Variants of an antibody Fv against a toxin from Actinomycetota

The starting design was an antibody Fv of 232 residues, modelled against the toxin component of a toxin-antitoxin system from Actinomycetota. All structures and binding outcomes here were predicted by computation, and none was measured in an assay.

Starting design: VH: QVQLVQSGAEVKKPGSSVKVSCKASGYTFGKSALSWVRQAPGQGLEWMGRIELYFGSINYAQKFQGRVTITADKSTSTAYMELSSLRSEDTAVYYCARPLYDDPPSTGLAYWGQGTTVTVSS VL: QSVLTQPPSASGTPGQRVTISCSGSSSNSGRLILNWYQQLPGTAPKLLIYDNSERPRGVPDRFSGSKSGTSASLAISGLQSEDEADYYCAAYDLRLHVTVFGGGIKLTVL

Target, possibly a single domain of the toxin: MKIHESARKHGVADEDIVHAIDHALVIDDIGEEPDRWLVLGPDRAANMLEVVVLTTVEGTQLAIHAMRMRPAYEQLLRS

Binder residues are marked VH or VL, and unmarked residues belong to the target. Numbering runs sequentially along each chain and follows no antibody scheme.

In CDR-H3, VH D103 formed a salt bridge with K9 and a hydrogen bond with H10, and lay against H65 and M67. VH P104 and VH P105 continued across H65, R70 and Y73. In CDR-H2, VH Y54 met H4 and S6, VH F55 covered the nonpolar strand residues L54 and I64, and VH S57 hydrogen-bonded to R36. VL mainly faced the target helix carrying A72, Y73, Q75 and L76, while VL H97 reached the strand at I30. Each variant was compared with the reference, meaning the best design up to that point.

1. VH S57G, in CDR-H2, was likely beneficial for binding relative to the starting design. The serine had hydrogen-bonded to R36, whereas glycine only grazed E33 and R36. The backbone of neighbouring VH G56 took up a hydrogen bond to R36 instead. Glycine allows backbone angles that other residues resist, which may have let the loop settle against the arginine. This variant became the reference.

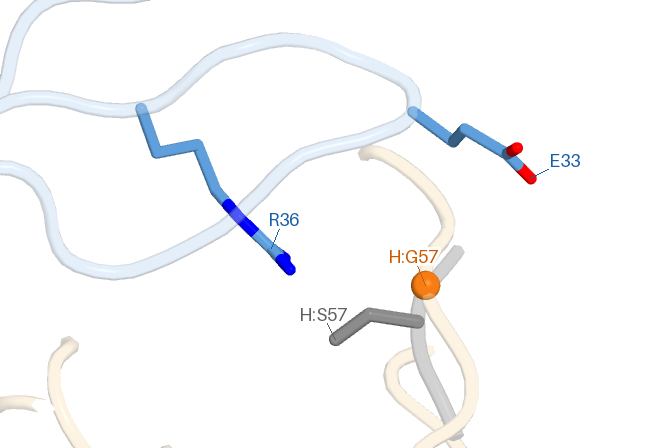
VH S57G near E33 and R36, with the old side chain in gray, the new one in orange and the target's residues in blue. Here and below, any dashes link polar atoms that lie close in one sampled model; only those that persist from model to model count as bonds in the text.

2. Introducing VH P105A/VL L94I greatly decreased predicted affinity. VH P105 in CDR-H3 had rested on Y73, and VL L94 in CDR-L3 on Y73 and L76. The variant could not be placed reliably on the target, so it offered no new contacts to read. Loosening one loop while changing side-chain branching in the other may have spoiled the fit around Y73, but the effects could not be separated. The reference was kept.

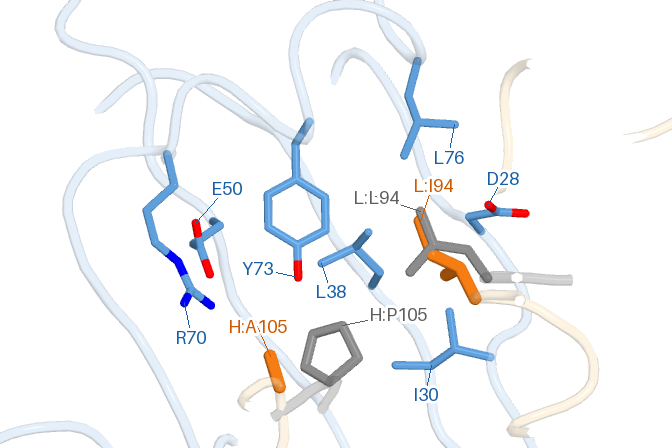
VH P105A/VL L94I, with target residues including I30, R70, Y73 and L76.

3. The VH F55P variant was compared with the reference, and its predicted binding was judged about equivalent. The CDR-H2 phenylalanine had spanned H4, S6, L54 and I64. Proline kept L54 and I64 and leaned on R36, which also gained a salt bridge from VH E52, while VH P104 lost a backbone hydrogen bond to H65. A smaller nonpolar ring seemed adequate for this patch, but the replacement was not carried forward.

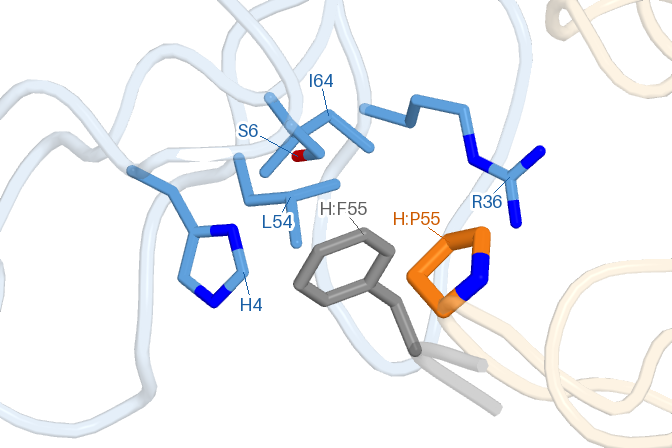
VH F55P beside target residues H4, S6, R36, L54 and I64.

4. Following VH D103G, the modelled complex showed severely impaired binding. The aspartate had paired with K9, hydrogen-bonded to H10 and lain against H10 and H65. With glycine, no dependable binding arrangement emerged. Removing the carboxylate probably cost CDR-H3 its anchor among these lysine and histidine side chains, and the replacement was dropped.

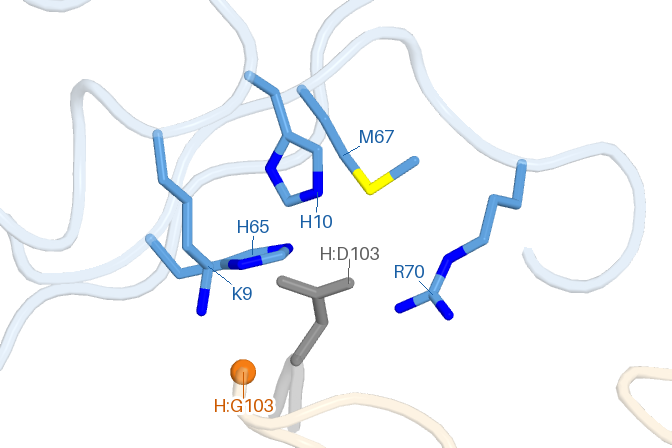
VH D103G among target residues K9, H10, H65, M67 and R70.

5. Given VH F55T, predicted binding dropped. Threonine touched P34, R36 and L54 but gave up H4, S6 and I64. VH Y54 moved onto I64, and VH G56 lost its backbone hydrogen bond to R36. Since proline had been tolerated here, the missing aromatic ring was an unlikely explanation on its own. A polar, branched side chain may have suited the L54 and I64 patch or the loop's shape less well. The reference stood.

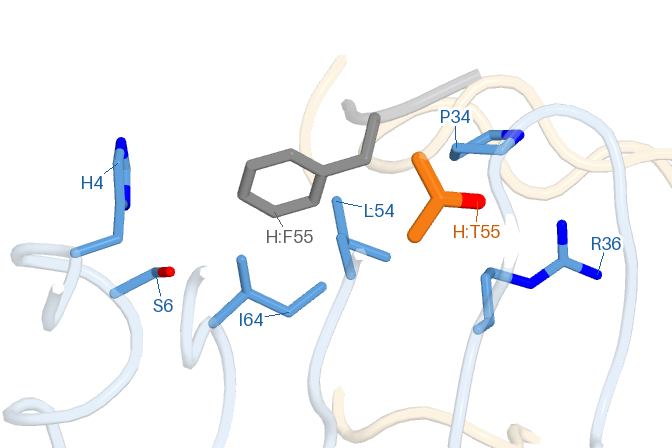
VH F55T with target residues H4, S6, P34, R36, L54 and I64.

6. VH Y101T/VL G30R was predicted to be strongly beneficial for binding. In CDR-L1, the glycine had only skimmed Q75 and L76. The arginine lay along L76 and hydrogen-bonded to that residue's backbone, while its own backbone bonded to Q75. In CDR-H3, the tyrosine had made no lasting contact and the threonine just reached R70, but nearby VH D103 gained contact with M67 and a backbone hydrogen bond to R70. VL I33 drew back from A72 and Y73. The gain could have come from a better hold on the end of the target helix, a better seated CDR-H3, or both. The pair entered the reference together.

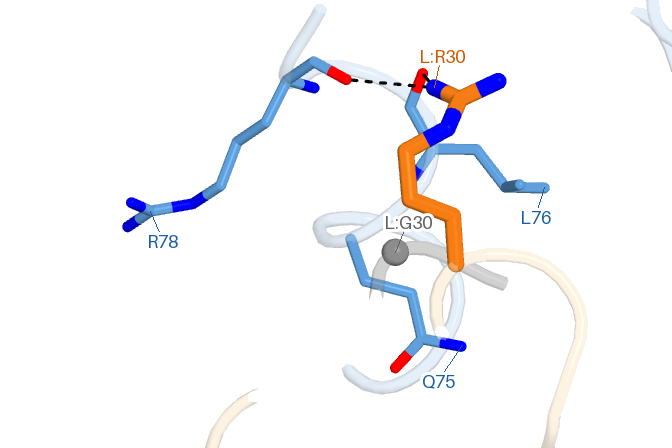
VL G30R beside target residues Q75, L76 and R78.

7. Introducing VH P105Q/VL I33Q sharply decreased computed affinity. The proline had rested on Y73 and made backbone hydrogen bonds to R70 and Y73, whereas glutamine had only glancing contacts. At VL position 33, in CDR-L1, both the old and new residues touched the helix lightly around A72. VH D103 also lost its contact with M67 and its bond to R70. Placing polar amides where nonpolar residues had flanked Y73 may have been costly, though this variant alone could not assign the loss to either. It was set aside.

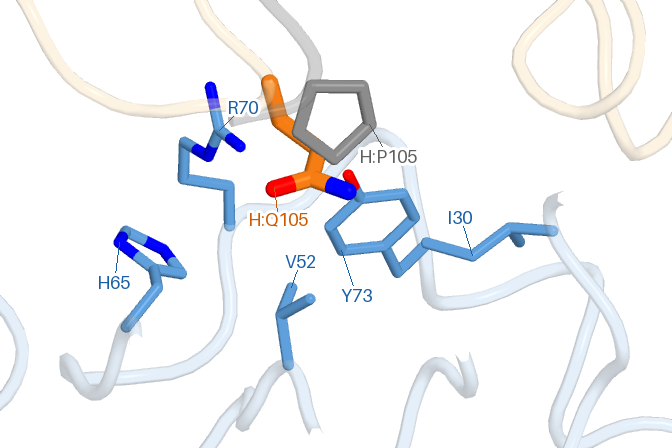
VH P105Q with target residues I30, V52, H65, R70 and Y73.

8. The VL N28D variant was judged about equivalent to the reference in predicted binding. Neither asparagine nor aspartate at this CDR-L1 position kept contact with the target, although VL R30 gained a contact with Q75. The added negative charge apparently had no target partner, and it was not retained.

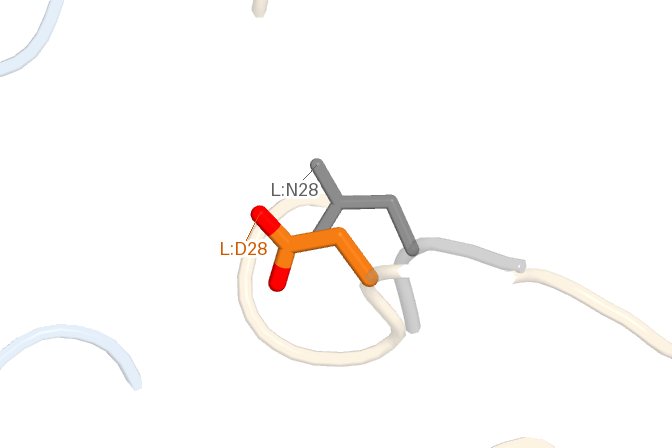
VL N28D, with no target residue close enough to be drawn.

9. Following VH D103F, the complex showed greatly impaired binding in the prediction. Phenylalanine found contacts on V52, I64 and H65, but the salt bridge to K9 and the hydrogen bond to H10 were gone. VH P104 lost its backbone bonds to H65 and R70, and VH P105 lost its bond to R70. Together with the glycine result, this suggested that the site depended on the aspartate's polar interactions and that hydrophobic bulk could not stand in for them. The aspartate stayed.

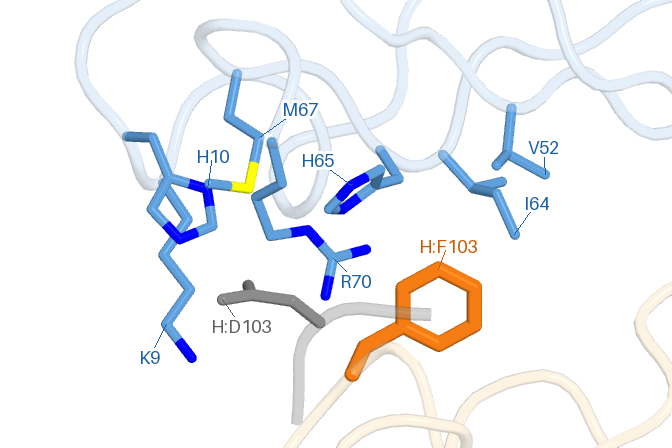
VH D103F among target residues K9, H10, V52, I64, H65, M67 and R70.

10. Given VH P105Q alone, predicted binding stayed about level. Glutamine kept the backbone hydrogen bond to R70 but let go of Y73. VL I33 moved against Y73, and VH D102 gained a salt bridge with K9. The comparison with variant 7 implicated VL I33Q in that large loss, at least when the proline was also absent. The isoleucine may have been covering Y73 in the proline's place. The reference was unchanged.

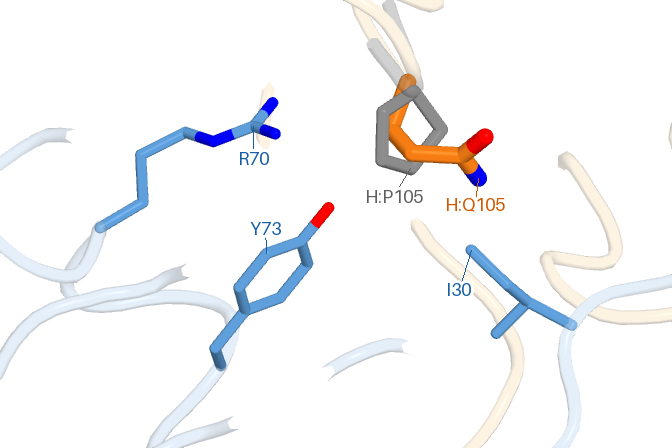
VH P105Q near target residues I30, R70 and Y73.

11. VL D51Y, in CDR-L2, was likely neutral for binding relative to the reference. The aspartate had touched A72. Tyrosine kept that contact and also lay against R70 and hydrogen-bonded to it. Meanwhile VH D103 lost its backbone bond to R70 and its contact with M67, so the gains and losses may have cancelled. The replacement was not kept.

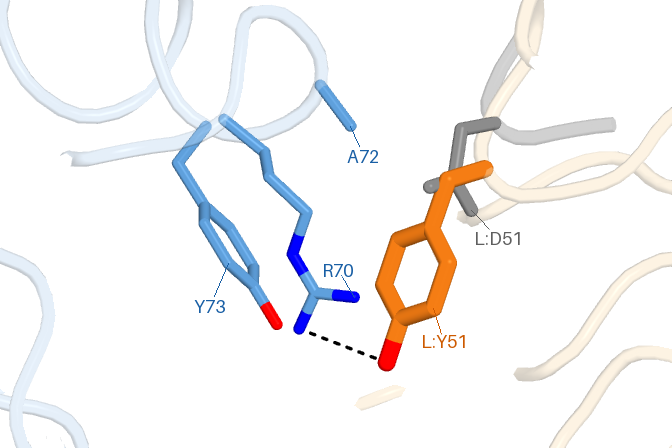
VL D51Y beside target residues R70, A72 and Y73.

12. Introducing VL H97P into CDR-L3 increased predicted affinity. The histidine had hydrogen-bonded to the backbone of I30, whereas proline only brushed I30 and G31. VL R95 also lost contact with I30, so the contacts did not explain the improvement. Proline may have stiffened the loop in a suitable shape. This variant became the reference.

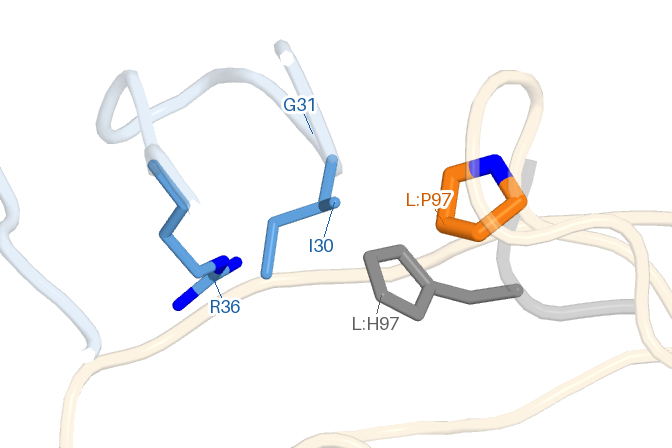
VL H97P near target residues I30, G31 and R36.

13. The VH G56N variant was set against the new reference, and its predicted binding was judged worse. The glycine's backbone hydrogen bond to R36 disappeared, and asparagine made only faint contact with E33. Its CDR-H2 neighbours shifted, with VH F55 leaving H4 and meeting P34, and VH Y54 gaining a bond to H4 and contact with I64. A side chain here probably disfavoured the turn that presented the backbone to R36. The same bond had been lost in variant 5. Glycine was retained.

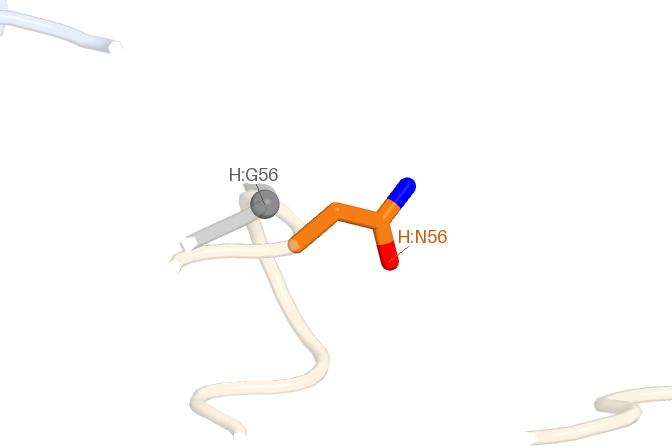
VH G56N, with no target residue near enough to appear.

14. Following VL R30H, the modelled complex showed essentially unchanged binding. Histidine preserved the backbone hydrogen bond to Q75 but lacked the bond that arginine made, in this reference, to the backbone of R78. VL R31 lost a salt bridge with D28, while VL I33 and VL L94 gained contacts with Y73 and L76, respectively. Arginine itself therefore seemed dispensable here, and the shared backbone bond may have mattered more. The reference stood.

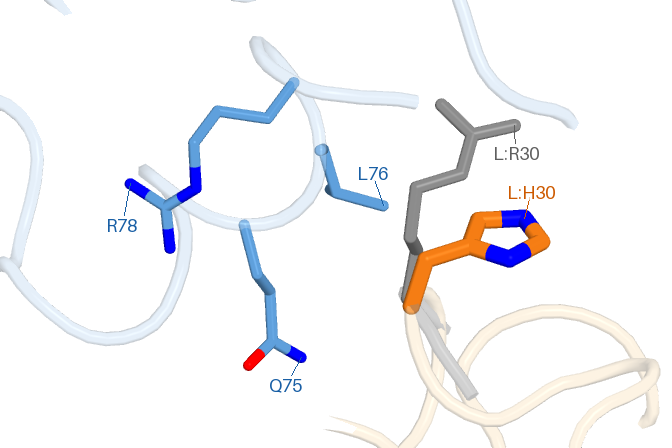
VL R30H beside target residues Q75, L76 and R78.

15. Given VH Y54E/VL L96R, computed binding stayed roughly level. The CDR-H2 tyrosine had rested on H4, and glutamate only grazed H4 and S6. Neither leucine nor arginine at the CDR-L3 position engaged the target steadily. Both sites appeared peripheral enough to accept a charge, although opposing effects could not be excluded. Neither replacement was carried forward.

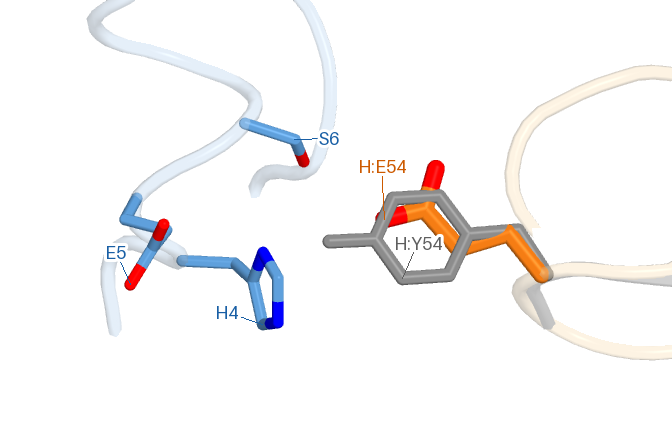
VH Y54E near target residues H4, E5 and S6.

16. VL N28D, now tried in the reference containing VL P97, was again likely neutral for binding. The position remained out of steady contact with either side chain, and VL R31 settled against D28. The result agreed with variant 8, and the asparagine stayed.

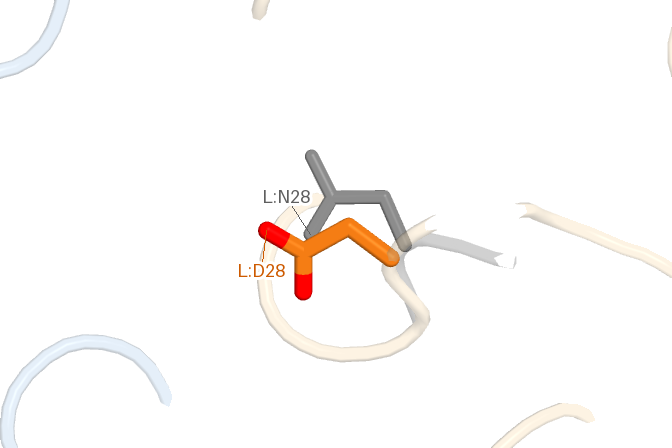
VL N28D, shown without target residues because none lay close enough.

17. Introducing VL L94Y decreased predicted affinity. The leucine had sat against Y73. Tyrosine reached further, touching D28, I30, L38, Y73 and L76 and hydrogen-bonding to D28, and new salt bridges joined VL D51 to R70 and VL R95 to D28. However, VL R30 and VL L32 lost their backbone bonds to Q75, and VL R31 lost its salt bridge with D28. The larger ring seemed to gain its contacts by displacing CDR-L1 from the helix. Leucine was kept.

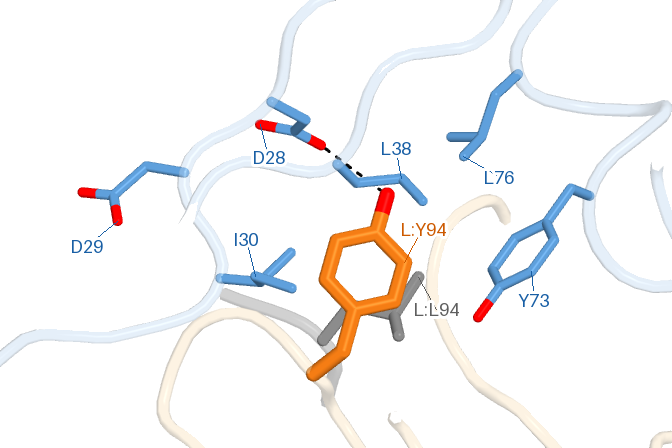
VL L94Y among target residues D28, D29, I30, L38, Y73 and L76.

18. The VL R31S variant was judged about equal to the reference in predicted binding. The CDR-L1 arginine had formed a salt bridge with D28, while serine merely skirted Q75 and L76. VL I33 gained contact with A72. As in variant 14, the salt bridge seemed expendable, which made the lost Q75 bonds the likelier cause of the decline in variant 17. The reference was unchanged.

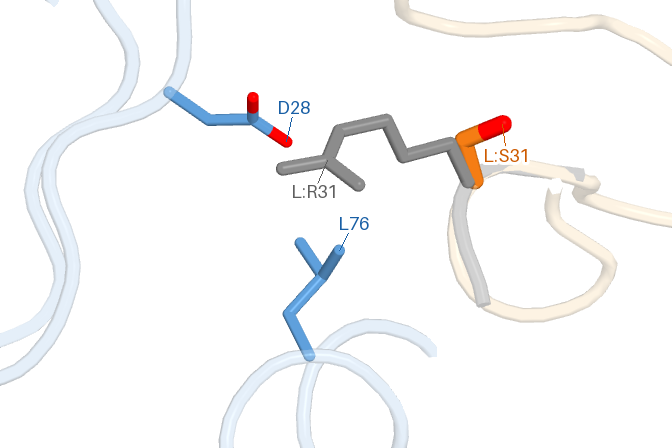
VL R31S near target residues D28 and L76.

The best design overall was variant 12, which carried VH S57G/Y101T and VL G30R/H97P. Its predicted binding was far better than that of the starting design, and its interface was modelled with confidence.

Final design: VH: QVQLVQSGAEVKKPGSSVKVSCKASGYTFGKSALSWVRQAPGQGLEWMGRIELYFGGINYAQKFQGRVTITADKSTSTAYMELSSLRSEDTAVYYCARPLTDDPPSTGLAYWGQGTTVTVSS VL: QSVLTQPPSASGTPGQRVTISCSGSSSNSRRLILNWYQQLPGTAPKLLIYDNSERPRGVPDRFSGSKSGTSASLAISGLQSEDEADYYCAAYDLRLPVTVFGGGIKLTVL

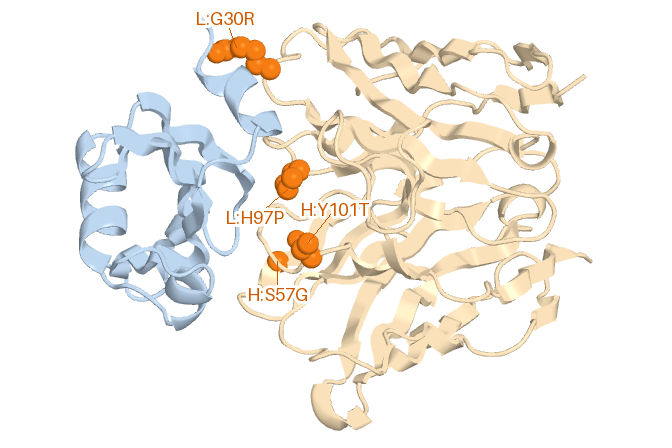
The whole final complex, with the target in pale blue, the binder in pale orange and the side chains that differ from the start as orange spheres.

The predictions favoured a binder anchored by an aspartate at VH 103, facing K9 and H10, with the adjoining CDR-H3 backbone bonded to R70. In CDR-H2 they favoured a nonpolar residue at VH 55, phenylalanine or proline, over L54 and I64, and glycines at VH 56 and VH 57, where the backbone met R36. Along the target helix they favoured leucine at VL 94 against Y73, nonpolar support from VH P105 or VL I33, and backbone hydrogen bonds from VL 30 and VL 32 to Q75. Threonine at VH 101 and arginine at VL 30 gave the largest predicted gain as a pair, with histidine serving about as well at VL 30. Proline was preferred to histidine at VL 97 despite making little contact.

VL 28, VL 31 and VL 51 tolerated the replacements tried, as did VH 54 and VL 96 together, without predicted benefit. The predictions disfavoured glycine or phenylalanine at VH 103, threonine at VH 55, asparagine at VH 56 and a bulky tyrosine at VL 94. They also strongly disfavoured both paired changes around Y73, in which VH P105 was replaced along with VL I33 or VL L94.